Designing a nanobody against a Streptomyces CYTH domain protein

The target was a CYTH domain-containing protein from an unclassified Streptomyces.

Target sequence: MEIERKFLLAAPPDPGHPVLSAARRVQLEQIYLSVGPAGEERIRHWRCGDTERFFHTLLTPLRPGVRTIDEREIGPEAYARLRRRGDPGRQPVVKERWLFDWRGRLFELDIIREPASRACRILEVQLDKERQQVSLPEFLLIDREVTGHPAFSNADIARG

Starting nanobody, numbered sequentially like the target: QVQLVESGGGSVQAGGSLRLSCAASGSTSNLRSMAWFRQAPGKGREGVAVIGSGTKYADAVKGRFTISQDNAKNTLYLQMNSLKPEDTAMYYCAATFSSQGRGLLNFPYLYLYWGQGTQVTVSS

Predicted complex (target, then binder):
């Protein structure tokens, strides 16, 4: 079970800020195979430098910000086959994920570039408890919290 | 910030044992998980063992390797027994603030801090 909170950024982050310049950057492509009330099935291509990895994931949402995840690594050939079965009502979600430490907590800043009509920047943080207080990085301009908001799920973003 | 320094690498004959150590310093109180990764020449970096809320091992090392920490959580160990030539690799200590068990062995990207590595060479 994963517990996370999501925050929409109001402005582009400063990539020169010391915390962000030290962040680990990952390129991600996500393809949705099926999405329904019972959950989501997706594949994901991770790239960091010269390293590439591919995953097949089943997500079951329980409540806003809370889900169960069943994820396994797959090969590039399996990824290519599954990619052809992508949900025709959805497009690939292409993003760069920045991983960094802020006051002893792992943050993930997703810079979503595709679909271009849905481009945005979402800060995510994983929690131990559902109602845990979180100190957000002051150097990021936060518009609002979007945890559990349907329009800011990656599956909805994939609709374009 | 966190600094990680590995030690204990070296050359051994197949069937032998080595014990790796990783000294952690700096802002270590919020670390949730620590791990050993390894990389053989021409291959990707792979997870060996992780310790956090519990322990997990790569299939290739189960029953032969043991990950542990001292009581102060400032030193991570990897006891490697029954070593094989395929265990030859550079071994890296890694640390993260994530407490999630999902993928911690499989996702090097979740580890924010890395040591410089220590070489292990197992000869036949």
């Amino acid at each position: 079970m994963e517990i996370e909170r999501k925050f929409l950024l109001a402005a582009p982050p400063d990539p020169g800020h010391p915390v962000l310049s030290a962040a680990r950057r990952v390129q991600l492509e996500q393809i949705y195979l099926s999405v329904g009330p019972a959950g989501e099935e997706r594949i994901r291509h991770w790239r960091c430098g010269d390293t590439e990895r591919f995953f097949h994931t089943l997500l079951t949402p329980l409540r806003p910000g809370v889900r169960t995840i069943d994820e396994r690594e797959i090969g590039p050939e399996a990824y290519a086959r599954l990619r052809r079965r992508g949900d025709p009502g959805r497009q690939p979600v292409v993003k760069e994920r920045w991983l960094f430490d802020w006051r002893g907590r792992l943050f993930e800043l997703d810079i979503i570039r595709e679909p271009a009509s849905r481009a945005c920047r979402i800060l995510e943080v994983q929690l131990d408890k559902e109602r845990q207080q979180v100190s957000l990085p002051e150097f990021l301009l936060i518009d609002r919290e979007v945890t559990g908001h349907p329009a800011f799920s990656n599956a909805d973003i994939a609709r374009g | 910030q966190v600094q990680l320094v590995e030690s204990g690498g070296g050359s051994v004959q197949a069937g032998g044992s080595l014990r790796l150590s990783c000294a952690a310093s700096g802002s270590t109180s919020n670390l949730r998980s620590m791990a050993w990764f390894r990389q053989a020449p021409g291959k990707g970096r792979e997870g060996v063992a992780v310790i956090g809320s519990g322990t997990k091992y790569a299939d290739a090392v189960k029953g032969r390797f043991t990950i542990s920490q001292d009581n102060a959580k400032n030193t991570l160990y990897l006891q490697m027994n029954s070593l094989k030539p395929e265990d030859t690799a550079m071994y890296y200590c890694a640390a993260t603030f994530s407490s999630q068990g999902r993928g911690l062995l499989n996702f090097p990207y979740l580890y924010l801090y890395w040591g410089q590595g220590t070489q292990v060479t197992v000869s036949s």

All the structures and binding outcomes here were computed predictions, and none was measured in an assay.

When it came to the first candidate, N106S, predicted binding got much worse. Asn106, in the binder's CDR3 loop, had made a backbone hydrogen bond to the target's Arg53, and with serine the complex could not be placed reliably. Serine has the same backbone, so that bond alone did not explain the loss.

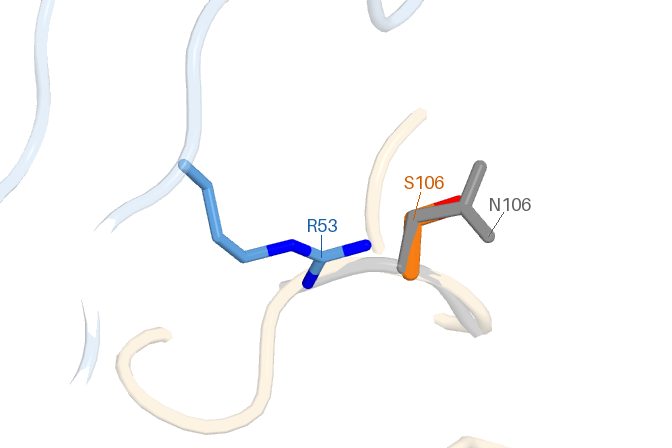
N106S overlaid on the earlier pose near Arg53, with the old side chain in gray, the new one in orange and target residues in blue. In every panel, a dashed line is a polar contact in that particular model; the text follows the consensus of the predictions, so the two can differ.

R32T/F97E was worth a look, because it severely impaired predicted binding. Arg32 in CDR1 had only grazed the target's Asp128, while Phe97 in CDR3 had rested against Asp101, Gly104 and Arg105. No dependable pose emerged. Replacing a ring with a negative charge beside Asp101 may have hurt, but the two substitutions could not be separated.

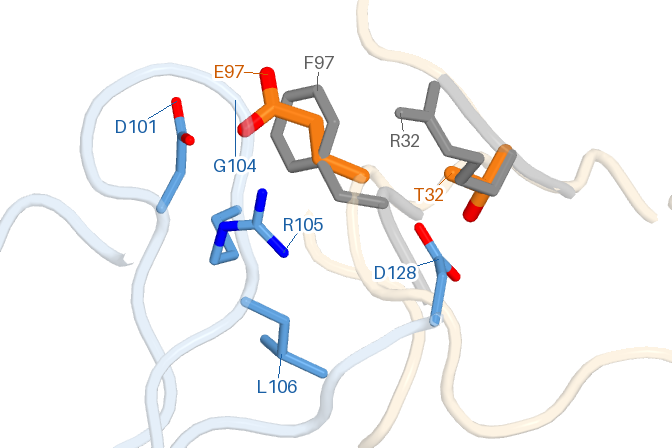
R32T/F97E overlaid on the earlier pose, with the target's Asp101, Gly104, Arg105 and Asp128.

Modeled next was Y109M, and it appeared to weaken binding greatly. The binder's Tyr109 had lain against the target's Arg24, Val26 and Trp46, and methionine left the pose uncertain. A flexible chain was probably a poor replacement for a broad ring on that strand surface.

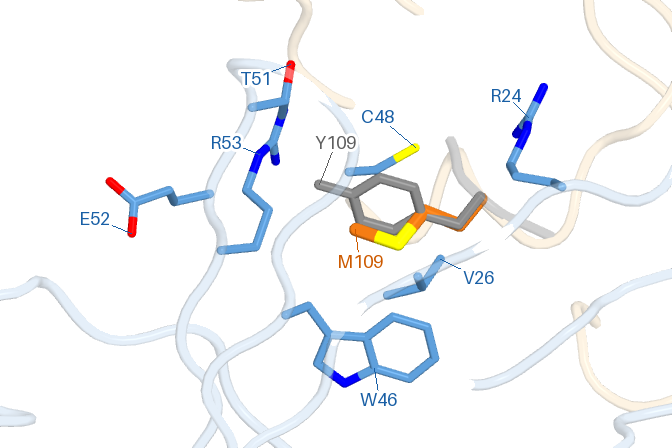
Y109M with the target's Arg24, Val26 and Trp46.

Were the binder to take on F107L, the expected result would be a loss of binding. Phe107 had packed against the target's Phe55 and Glu71, whereas leucine gave no trustworthy pose. Hydrophobicity alone seemed insufficient here.

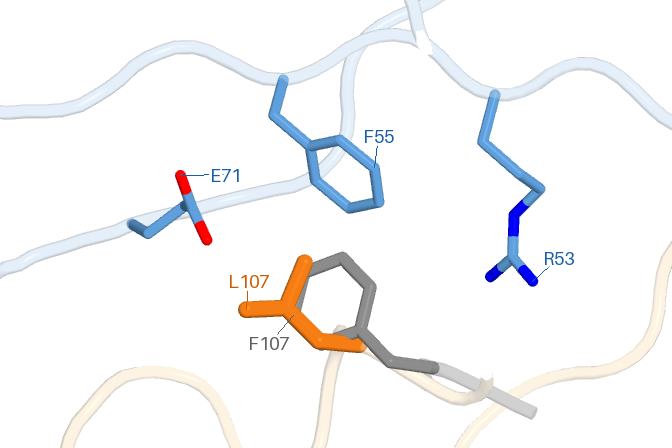
F107L with the target's Arg53, Phe55 and Glu71.

As for Q100Y/L112V, predicted binding fell sharply. The binder's Gln100 had touched the target's Glu2 and Gln126, and its Leu112 had nestled among Leu99, Phe100, Asp101 and Leu106. The pose became unresolved. Either the bulkier tyrosine or the shorter valine could have been responsible.

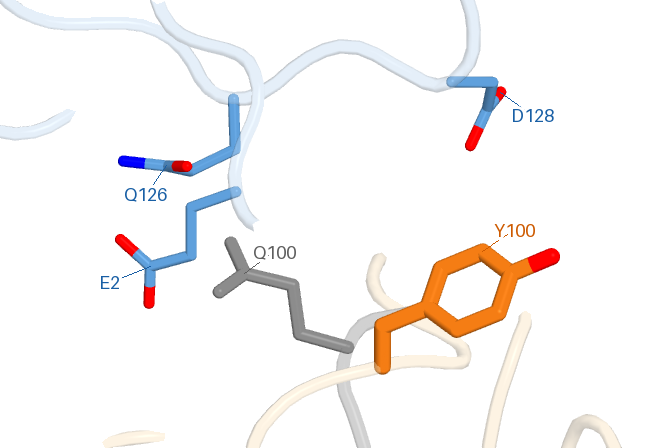
Q100Y overlaid on the earlier pose, with the target's Glu2, Gln126 and Asp128.

F107H deserved attention, because it greatly improved predicted binding. Phenylalanine had contacted the target's Phe55 and Glu71, while histidine packed against Phe55 and Trp46. Elsewhere, the binder's framework Arg45 gained a backbone hydrogen bond to Arg53, its Phe97 reached Leu106, and its Arg102 formed a salt bridge with Glu108. Histidine kept the flat ring that leucine lacked and added polarity, which plausibly suited a site mixing aromatic and charged residues. This candidate became the baseline.

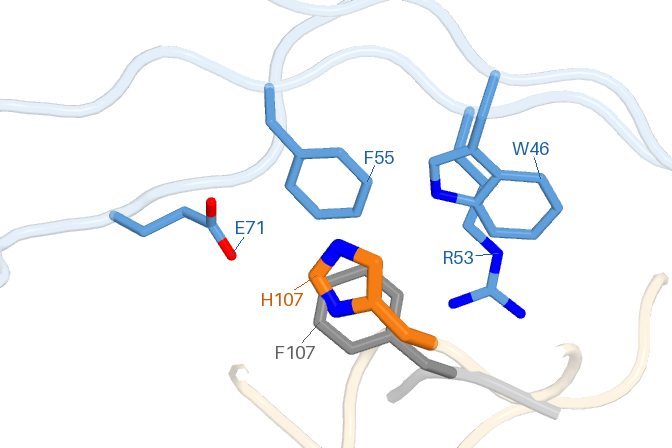
F107H with the target's Trp46, Arg53, Phe55 and Glu71.

Modeled on that baseline was N30S/Y109W, which appeared to enhance binding. In CDR1, Ser30 touched the target's Gly104 just as asparagine had. Trp109 kept tyrosine's backbone hydrogen bond to Arg24 and its packing on Val26 and Trp46, but exchanged Cys48 and Leu99 for Arg53 and Phe55. The binder's Ser99 and Tyr113 gained packing, while the recent contacts with Leu106 and Glu108 disappeared. The larger ring may have covered the aromatic patch better, though neither substitution was tried alone. Both were carried forward.

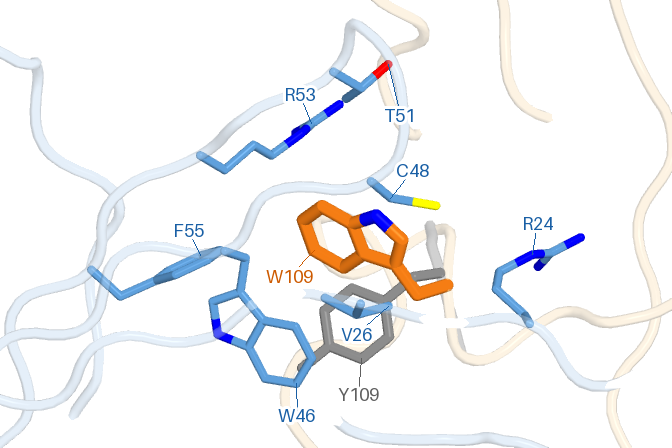
Y109W with the target's Arg24, Val26, Trp46, Arg53 and Phe55.

With S99G/W109F, the expected result was a large loss of binding. The binder's Ser99 had hydrogen-bonded to the target's Asp128 and touched Gln126 and Leu127, but glycine held no lasting contact. Phe109 stayed on Arg24, Val26, Trp46 and Arg53, leaving Phe55 for Arg47, Cys48, Thr51 and Glu52. The binder's Arg32 also lost its hydrogen bond to the Gly104 backbone. Losing the serine hydroxyl, shrinking the ring, or both may have loosened the fit.

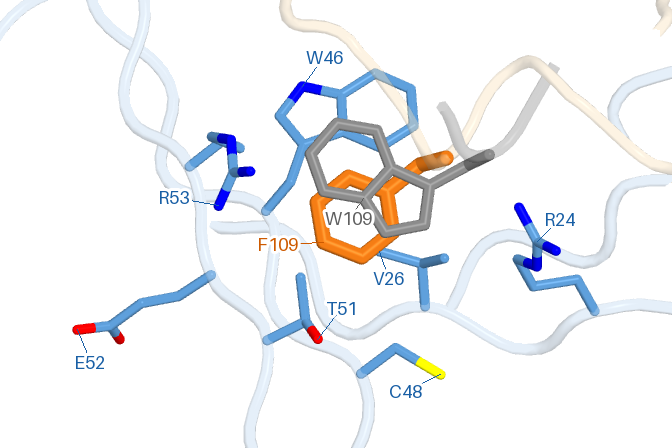
W109F with the target's Val26, Trp46, Cys48, Thr51, Glu52 and Arg53.

When it came to S99Y/P108L, predicted binding got far worse. Tyr99 merely brushed the target's Asp128, where serine had made a hydrogen bond. The binder's Pro108 had packed against Arg53, but leucine only skimmed that residue, Arg24 and Thr51. A new hydrogen bond from the binder's Asn106 to Glu73 did not compensate. Tyrosine may have been too large, or the loop may have needed proline's rigidity.

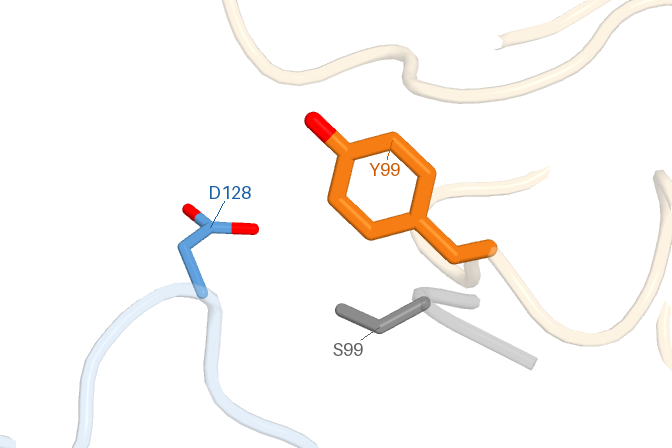
S99Y near the target's Asp128, with the earlier binder overlaid on the new pose.

N106S/Y111E was worth examining, because it badly impaired predicted binding. In the baseline, Asn106 lay against the target's Phe55 and Tyr111 made a backbone hydrogen bond to Arg24. The candidate had no credible pose. N106S had already been damaging alone, so the effect of the glutamate remained unknown.

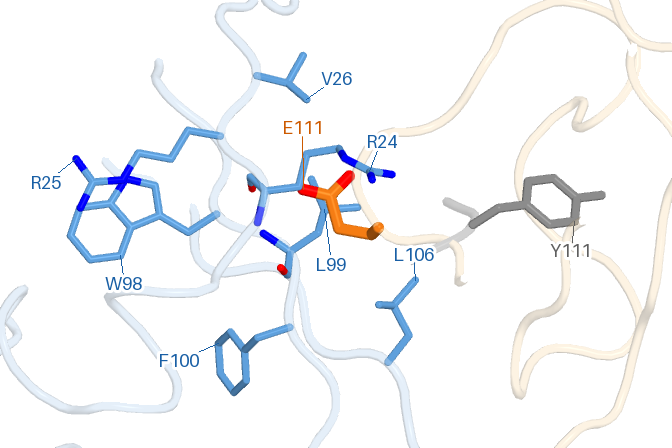
Y111E overlaid on the earlier pose, with the target's Arg24, Val26, Leu99 and Phe100.

What was modeled next was R102Y, and it appeared to strengthen binding. The binder's Arg102 had packed against the target's Glu2 and Ile69 and formed a salt bridge with Glu2. Tyrosine gave up the bridge but kept both packing partners and added Glu71, while the neighboring Gly101 gained a backbone hydrogen bond to Glu2. A broad, neutral ring seemed to be worth more here than the charge pair. This became the new baseline.

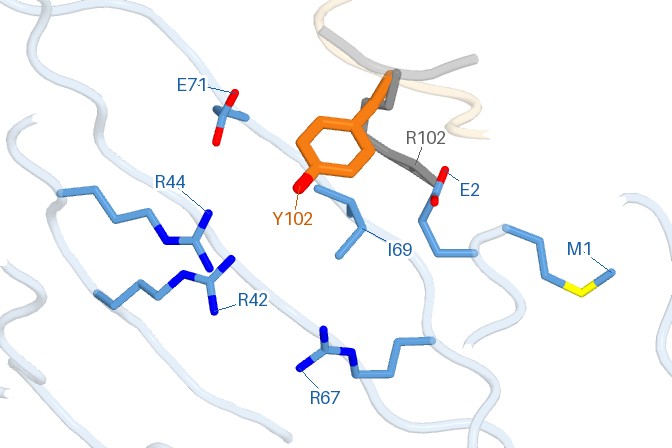
R102Y with the target's Glu2, Arg42, Arg44, Ile69 and Glu71.

Were the binder to adopt Y113F, a steep drop in binding would be expected. Tyr113 had both packed against and hydrogen-bonded to the target's Asp101. Phenylalanine kept no stable contact, and the binder's Ser99 also lost its packing on Gln126, Leu127 and Asp128. Since only a hydroxyl was removed, that group probably helped hold the loop in place.

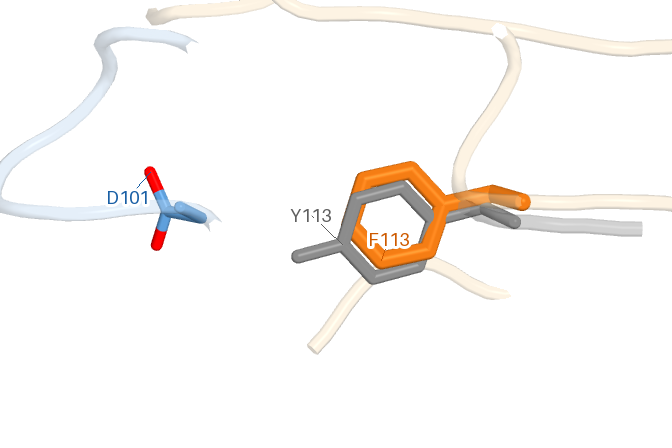
Y113F with the target's Asp101.

Turning to Y102E, predicted binding got worse. Of tyrosine's partners on the target, Glu2, Ile69 and Glu71, glutamate retained only Ile69, and the backbone bond from the binder's Gly101 to Glu2 vanished. A smaller, negative side chain was likely a poor match for two acidic neighbors.

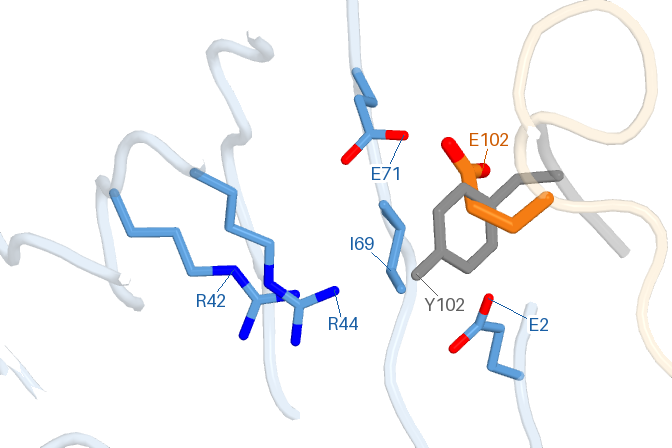
Y102E with the target's Glu2, Ile69 and Glu71.

L112I merited a look, because it strongly impaired predicted binding. Leucine had contacted the target's Arg24, Leu99, Phe100 and Leu106, while isoleucine reached only the two leucines. The binder's Gly101 and Tyr102 also lost their hold on Glu2. The two side chains are the same size, so branching closer to the backbone presumably spoiled the fit.

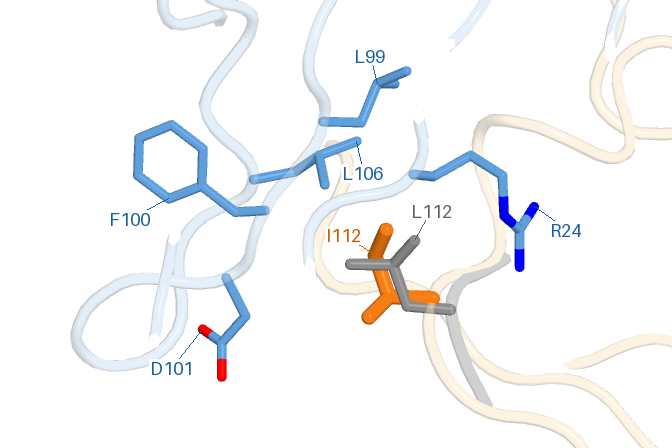
L112I with the target's Arg24, Leu99, Phe100 and Leu106.

Modeled in this case was R32K/L112H, which appeared to weaken binding drastically. The binder's Arg32 had formed a salt bridge with the target's Asp128 and a hydrogen bond to the Gly104 backbone, despite the like charge of nearby Arg105. Leu112 had occupied the largely hydrophobic patch just described. No reliable pose remained. Lysine offers fewer hydrogen-bonding groups and histidine brings polarity, so either could have contributed.

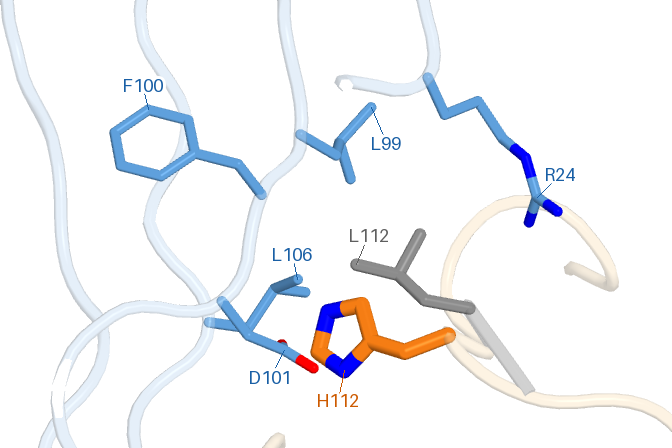
L112H overlaid on the earlier pose, with the target's Arg24, Leu99, Phe100 and Leu106.

The best design overall carried N30S/R102Y/F107H/Y109W. It had a confidently modeled interface and was predicted to bind far better than the starting nanobody.

Final sequence: QVQLVESGGGSVQAGGSLRLSCAASGSTSSLRSMAWFRQAPGKGREGVAVIGSGTKYADAVKGRFTISQDNAKNTLYLQMNSLKPEDTAMYYCAATFSSQGYGLLNHPWLYLYWGQGTQVTVSS

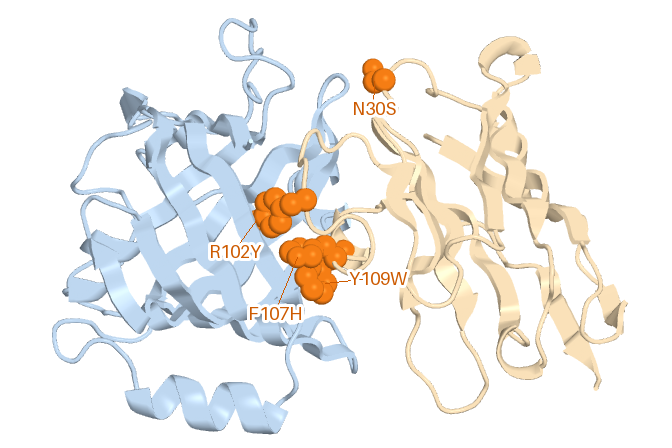
The final complex, with the target in pale blue, the binder in pale orange and the side chains changed from the start as orange spheres.

So what did this target want? The predictions favored a CDR3 that laid rings across its strands. At binder position 107 that meant histidine, which in the final model packed on the target's Phe55 and hydrogen-bonded to Glu71. At 102 it meant tyrosine, against Glu2, Ile69 and Glu71. At 109 it meant a large aromatic over Val26 and Trp46, with tryptophan supported only in combination with Ser30.

The predictions also favored keeping the binder's Asn106, the exact shape of Leu112 against the target's hydrophobic patch, and the hydroxyl of Tyr113 at Asp101. Binder residues Arg32 and Ser99 at the target's Asp128, Phe97 near Gly104 and Pro108 on Arg53 looked worth preserving too, although they were only changed in paired substitutions. Disfavored were aliphatic replacements for the rings at 107 and 109, an acid at 102, and even the seemingly conservative N106S, L112I and Y113F.